User: The target is WbuC, a cupin-fold metalloprotein domain from Pseudomonadota, and the binder is a nanobody.

Target sequence: MRVIEASELAELSARAAQLPRRRLNLNLHGEPADPVQRMVIAFEPDTYIRAHRHPAQFETFILLQGRCSLLTFAEDGAVERRIELADDATRVVEIPAGTWHSLVSGAPGTQVVEVKPGPYQPTTEADFAAWAPPEGHAAAAACRDWIRGCRIGERFNFQG

Starting nanobody: QVQLQESGGGLVQAGGSLRLSCAASGRTSDIKTMGWFRQAPGKEREFVAAIILKSGMTNYADSVKGRFTISRDNAKNTVYLQMNSLKPEDTAVYYCAAAVGGYDVRERDYWGQGTQVTVSS

The predicted pose of the binder on its target:
Amino acid sequence: MRVIEASELAELSARAAQLPRRRLNLNLHGEPADPVQRMVIAFEPDTYIRAHRHPAQFETFILLQGRCSLLTFAEDGAVERRIELADDATRVVEIPAGTWHSLVSGAPGTQVVEVKPGPYQPTTEADFAAWAPPEGHAAAAACRDWIRGCRIGERFNFQG
Amino acid sequence: QVQLQESGGGLVQAGGSLRLSCAASGRTSDIKTMGWFRQAPGKEREFVAAIILKSGMTNYADSVKGRFTISRDNAKNTVYLQMNSLKPEDTAVYYCAAAVGGYDVRERDYWGQGTQVTVSS
Repeated sequence: MRVIEASELAELSARAAQLPRRRLNLNLHGEPADPVQRMVIAFEPDTYIRAHRHPAQFETFILLQGRCSLLTFAEDGAVERRIELADDATRVVEIPAGTWHSLVSGAPGTQVVEVKPGPYQPTTEADFAAWAPPEGHAAAAACRDWIRGCRIGERFNFQG
Repeated sequence: QVQLQESGGGLVQAGGSLRLSCAASGRTSDIKTMGWFRQAPGKEREFVAAIILKSGMTNYADSVKGRFTISRDNAKNTVYLQMNSLKPEDTAVYYCAAAVGGYDVRERDYWGQGTQVTVSS
């Protein structure tokens, strides 16, 4: 049995805020081979999560604290859905395998639980959205800011 | 913080071999995955190879499969890239990368400074 204390979650967020990517996972599964991948993801409002998909894995997101937005995209990058996760609103969302998606934090110290089938499958370049800048690209902050404010039907204009 | 130091780059003729090393120091117990990227002049940095430190699970870019092998020595906090059958197209600066929170080095938190590999025809 593993118990995650409130102090461990507080440390996860404090640590995430000190990392270059402004995010940190706490894995509950012991091995990449585990048939169920489950983790707490701590991430910050300035974290950039590149739009991506998992071809064979659904993902369940459960808001643990804070608030964030989950976005899904059409193949061409148009926003299809925008789901706001917050204490007084939606707390749980599940996306099917192959869904193009991203997340953006709306509050410092935001944490979600992610569950997906295992074993671990590496994300290939084909499974990152071609219209989304890579992490570390000069356009990444602009893309994150666009993800925060975008509406259904809009596209990000990346020329990289 | 984590620091990554590459070594082993150099000049080699086509068909030759090199072995790159990347030593991690600092807060290394948090590192789950290490790997290699490369950047040729005028091109974007591209993934080469990765290894999950605990399990030894590896993955490779299609362009290097069968020619490059990534390995680890966890006691030394070091990963290696054995590069065989080198081609002029392999000429690039090779960067070590480390991911703290996950298994995918494309979601890395730290980079090394890079080491030049030049393959002459």

Where does it sit?

Reply: It covers the target's N-terminal stretch from Arg15 to Pro32 and a loop around Tyr120, mostly using CDR3. Numbering is sequential along each chain, not by an antibody scheme. All structures and outcomes here are model predictions, untested by experiment.

User: In the first round, what does I52T do to the strength of the complex?

Reply: It is predicted to weaken it. The binder's Ile52, in CDR2, rests against the target's Pro32 and Tyr120. The variant has no reliable pose, but smaller, more polar threonine probably covers those rings less well. The starting design remains the parent sequence, the best so far on which each round builds.

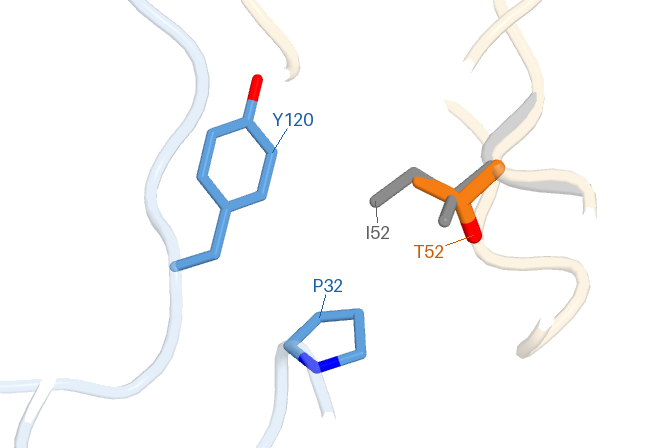
I52T overlaid on the earlier pose near Pro32 and Tyr120, with the old side chain gray, the new one orange and target residues blue. Dashes in these pictures mark polar contacts in a single prediction; some don't hold up in repeat predictions, and the text doesn't count them.

User: Explain what D109R does to binding.

Reply: It is expected to impair binding severely. Asp109 in CDR3 lies against the target's Arg21. The variant cannot be placed with confidence, though a long, positive side chain there plausibly brings both crowding and repulsion. Aspartate stays.

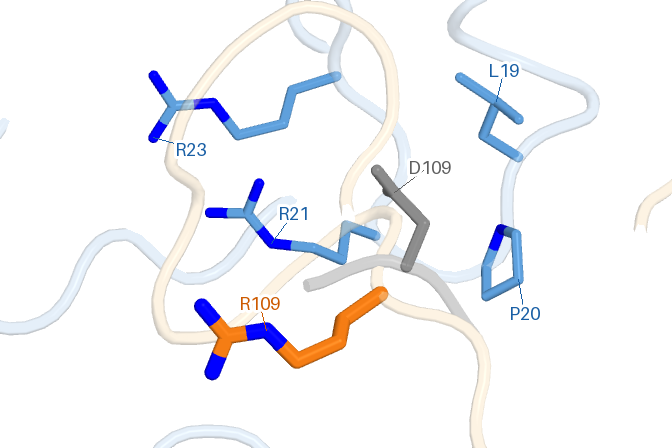
D109R overlaid on the earlier pose, with the target's Pro20, Arg21 and Arg23.

User: Would D30E, G101Q and R106K together make the binder better?

Reply: Probably not; the prediction is worse. In the parent sequence, Asp30 of CDR1 forms a salt bridge with the target's Arg15. In CDR3, the Gly101 backbone hydrogen-bonds to the target's Asn25, and Arg106 to the backbone of its Thr123. The new contacts are uncertain, and no single mutation can be blamed. None is kept.

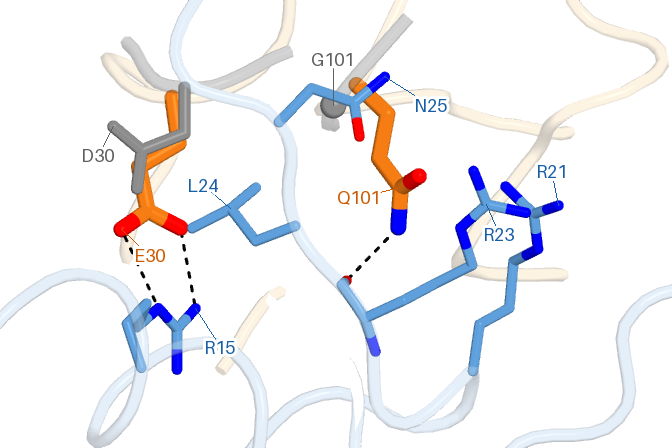
G101Q and D30E, with the target's Arg15, Leu24 and Asn25.

User: If G101Y went into the binder, would the complex be more or less stable?

Reply: Much less stable, by prediction, and no dependable pose emerges. Glycine lets the binder's backbone approach the target's Asn25, so there may be little room for a side chain. That would also fit the round containing glutamine here. Glycine stays.

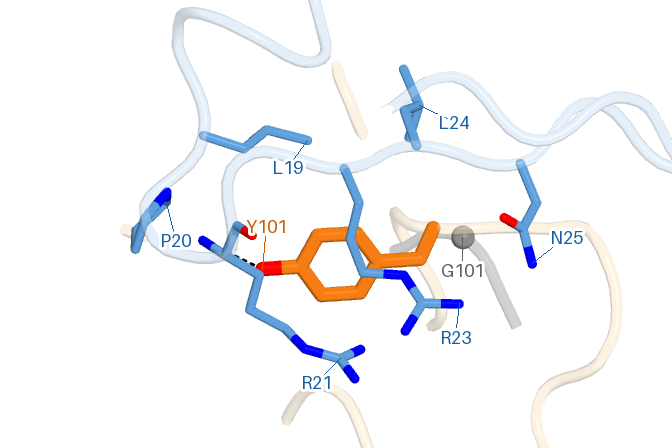
G101Y, with the target's Arg23, Leu24 and Asn25.

User: Where does K32E stand relative to the parent sequence?

Reply: Ahead of it in predicted binding. Lys32 in CDR1 only grazes the target's Asn27, whereas glutamate hydrogen-bonds to it. The binder's Asp109 also gains contact with the target's Pro20. The new bond may explain the gain, and removing a positive charge could suit this arginine-rich site. K32E joins the parent sequence.

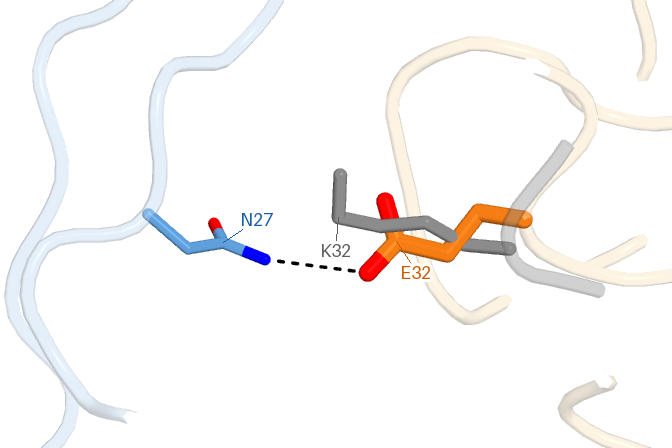
K32E, with the target's Asn27.

User: What does D30W do to the strength of the complex?

Reply: It weakens the modelled complex. Tryptophan lies against the target's Arg15 and Leu24 but gives up the salt bridge to Arg15. The binder also loses Arg106's hydrogen bond to the target's Thr123 and Asp109's contact with Pro20. Added surface apparently does not repay those losses, so the mutation is dropped.

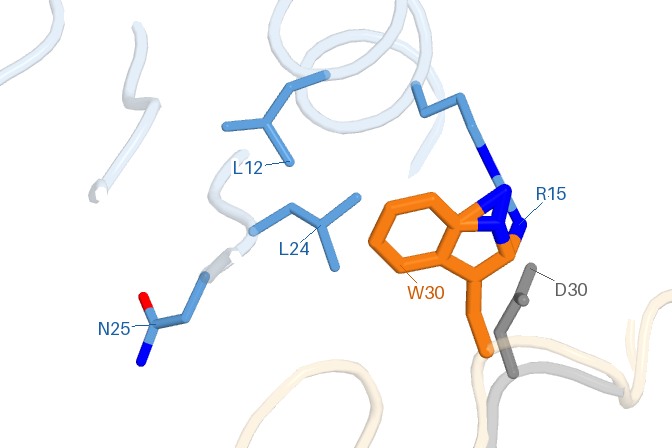
D30W, with the target's Arg15 and Leu24.

User: How does Y110W affect binding?

Reply: It leaves predicted binding essentially unchanged. Tyr110 in CDR3 sits against the target's Pro20, and tryptophan does the same. Aromatic faces pair well with proline, and the larger ring seems to add nothing. Tyrosine stays.

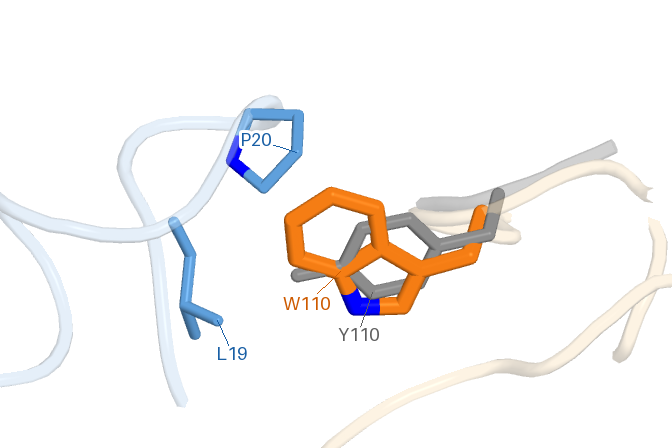
Y110W, with the target's Leu19 and Pro20.

User: Would combining D104M, R108K and Y110L make the binder better?

Reply: Probably not; it looks far worse in the prediction, with no trustworthy pose. All are in CDR3. Asp104 hydrogen-bonds to the target's Tyr120 through its backbone and to the Thr123 backbone through its side chain, a bond methionine cannot readily replace. Arg108 only skims the target's Arg21 and Glu135, while Tyr110 covers Pro20. Their shares of the loss cannot be separated, and the set is discarded.

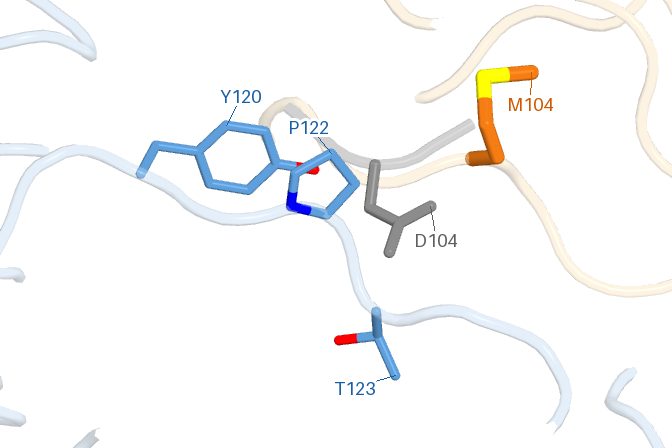
D104M overlaid on the earlier pose, with the target's Tyr120, Pro122 and Thr123.

User: With V100Y, would the complex be more or less stable?

Reply: Less stable, the model suggests. Val100 in CDR3 touches the target's Leu19, and tyrosine reaches Leu24 as well. However, the binder's Asp104 loses its bond to the target's Thr123 backbone, and Asp109 its contact with Pro20. The bulky ring may nudge the loop out of position. Valine stays.

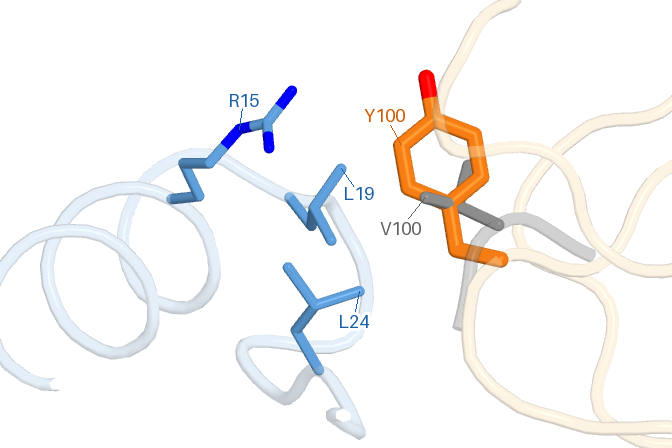
V100Y, with the target's Leu19 and Leu24.

User: Where does V100D stand against the parent sequence?

Reply: Far behind in predicted binding. Its pose is unresolved, but it replaces valine's nonpolar contact with a charge beside the target's Leu19. Shielding a carboxylate from water against leucine is likely costly. The mutation is not kept.

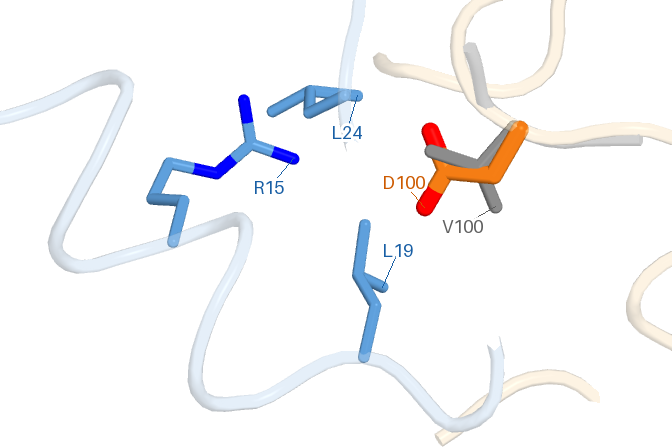
V100D, with the target's Arg15, Leu19 and Leu24.

User: What does D109Y do to the strength of the complex?

Reply: It is predicted to weaken it greatly. The binder's Asp109 now nestles against the target's Pro20 and Arg21 and hydrogen-bonds to the Arg21 backbone. Tyrosine, like arginine, yields no convincing pose. Since a neutral replacement also fares badly, repulsion alone is not the explanation: aspartate's short reach and hydrogen bond probably matter. It stays.

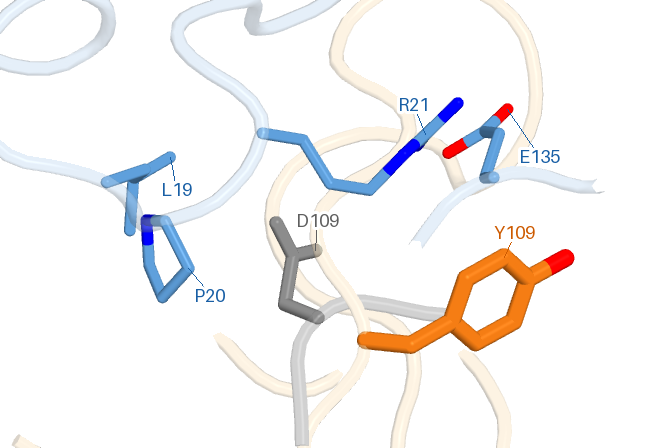
D109Y overlaid on the earlier pose, with the target's Pro20 and Arg21.

User: Explain what V100M does to binding.

Reply: Computed binding is about the same. Methionine meets the target's Leu19 just as valine does. Taken with tyrosine and aspartate, this suggests the position suits a nonpolar side chain without a bulky ring. The parent sequence keeps valine.

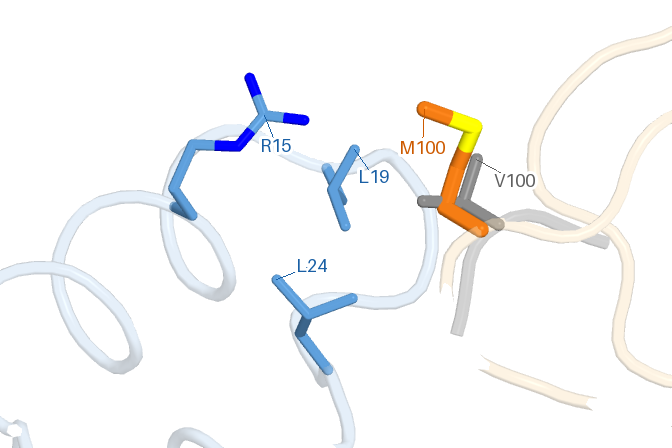
V100M, with the target's Leu19 and Leu24.

User: Would D104K make the binder better?

Reply: Probably not; it is predicted to be far worse, and its placement is unclear. Lysine is longer, reverses the charge and cannot accept the hydrogen bond that aspartate likely takes from the target's Thr123 backbone. The round containing methionine here is consistent with that reading. Aspartate stays.

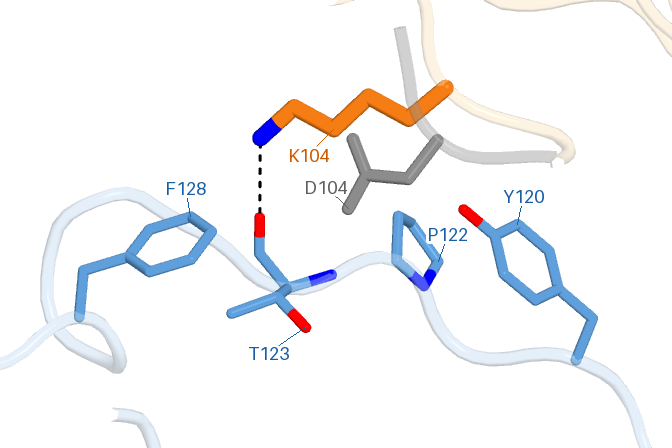
D104K, with the target's Tyr120, Pro122 and Thr123.

User: If R108Y went in, would the complex be more or less stable?

Reply: Less stable, as modelled. Arginine brushes the target's Arg21 and Glu135, tyrosine only Arg21. The larger changes are nearby: the binder's Tyr103, Asp104 and Glu107 lose hydrogen bonds to the target's His29, Thr123 and Arg21, respectively, and Glu107 comes close to the like-charged Glu135. The ring may disturb how CDR3 sits. It is not kept.

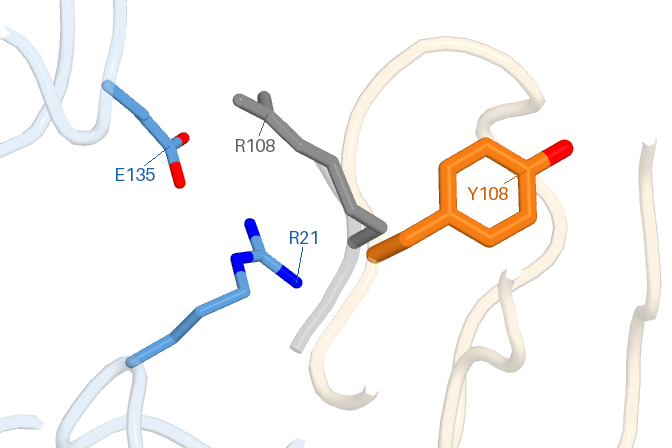
R108Y, with the target's Arg21 and Glu135.

User: Where does M57Y stand relative to the parent sequence?

Reply: Level with it in predicted binding. Met57 in CDR2 contacts the target's Pro32 and Tyr120, and so does tyrosine. The binder's Val100 picks up contact with the target's Leu24, without evident benefit. A ring seems tolerated here, but methionine is carried forward.

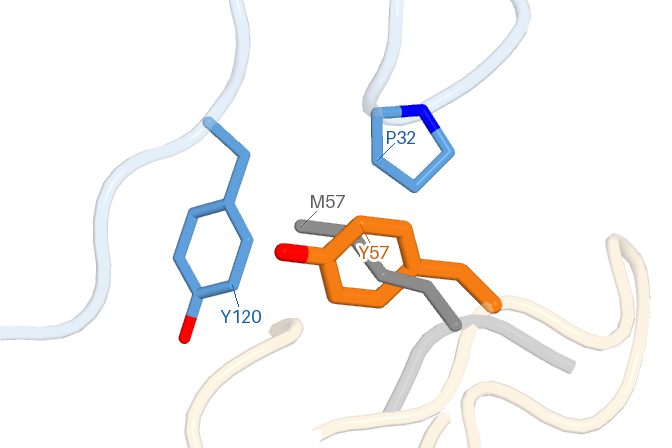
M57Y, with the target's Pro32 and Tyr120.

User: What do D30E, M57F and R106Y together do to the strength of the complex?

Reply: They are predicted to strengthen it greatly. Glu30 keeps the salt bridge to the target's Arg15 and also packs against it. Phe57 retains contact with the target's Tyr120 while trading Pro32 for Pro122. Tyr106 gives up arginine's hydrogen bond to the target's Thr123 backbone, lying against that residue instead and still touching Phe128. Meanwhile the binder's Asp104 gains packing and a hydrogen bond with the Thr123 side chain, but loses its backbone bond to Tyr120.

Aromatic rings may suit this largely nonpolar patch, but no mutation is tested alone, and D30E also appears in an earlier, unfavorable combination. The credit belongs to the set, which enters the parent sequence.

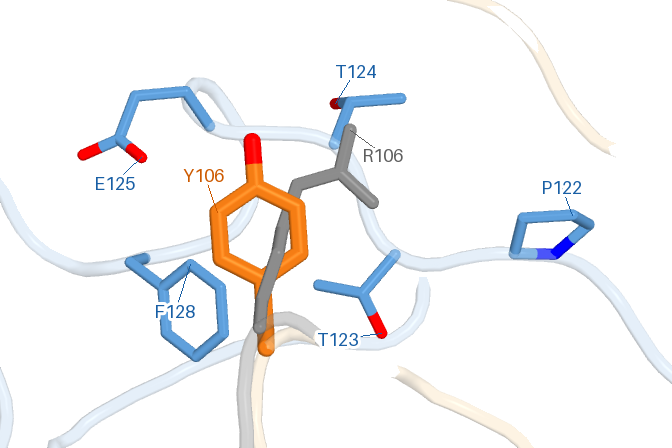
R106Y, with the target's Pro122, Thr123 and Phe128.

User: Explain what R108A does to binding.

Reply: It enhances predicted binding. Alanine drops the faint contact with the target's Glu135 and still only brushes Arg21. The binder's Tyr103 gains a backbone hydrogen bond to the target's Tyr120, while Asp104 loses its packing against Thr123. The direct contacts hardly explain the gain; given the tyrosine result, a small side chain may let CDR3 settle better. R108A is kept.

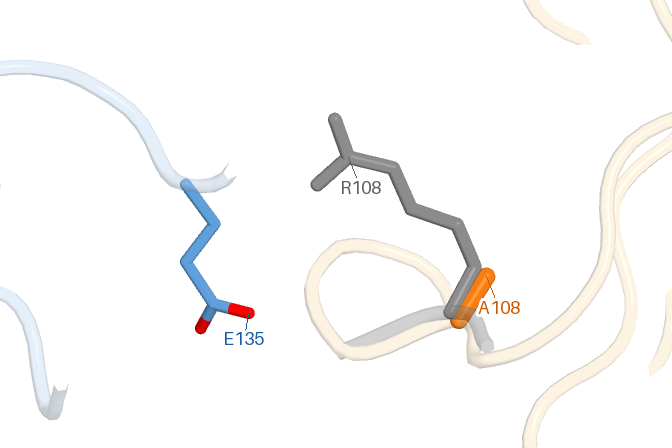
R108A, with the target's Glu135.

User: Which design is best overall?

Reply: The one carrying D30E, K32E, M57F, R106Y and R108A. It is predicted to bind far better than the start, with a confidently modelled interface.

Final nanobody: QVQLQESGGGLVQAGGSLRLSCAASGRTSEIETMGWFRQAPGKEREFVAAIILKSGFTNYADSVKGRFTISRDNAKNTVYLQMNSLKPEDTAVYYCAAAVGGYDVYEADYWGQGTQVTVSS

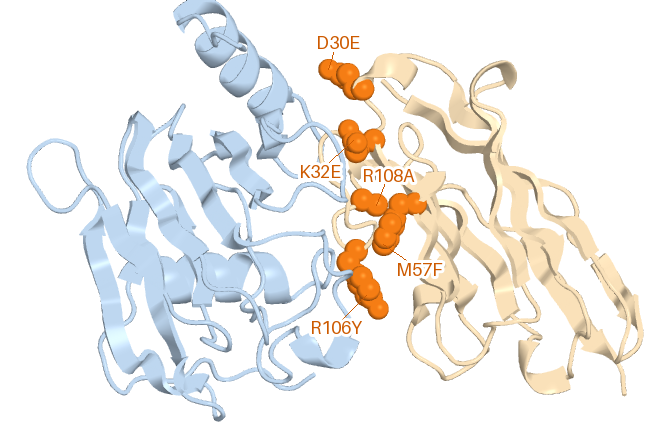
The final complex, with the target pale blue, the binder pale orange and side chains that differ from the start as orange spheres.

User: What does this target want from a binder?

Reply: The predictions favor acidic side chains facing its arginines. In the final model, the binder's Glu30 pairs with the target's Arg15, Glu107 pairs with Arg23, and short Asp109 bonds to the Arg21 backbone. Asp104 supplies a hydrogen bond to the target's Thr123. Glutamate is also favored at binder position 32, although its bond to the target's Asn27 is not among the final contacts.

Nonpolar and aromatic side chains carry much of the rest. The binder's Ile52 and Tyr103 cover the target's Pro32 and Tyr120, with Tyr103, never varied here, also bonding to His29. Phe57 meets the target's Tyr120 and Pro122, Tyr106 its Phe128, valine or methionine at 100 its Leu19, and tyrosine or tryptophan at 110 its Pro20.

On the binder, the predictions favor glycine at 101 and alanine at 108. They argue against threonine at 52, an acid at 100, positive charges at 104 or 109, and large rings at 30, 100, 101, 108 or 109. Extra contact appears to be a poor trade when it costs the hydrogen bonds that hold CDR3 against the target.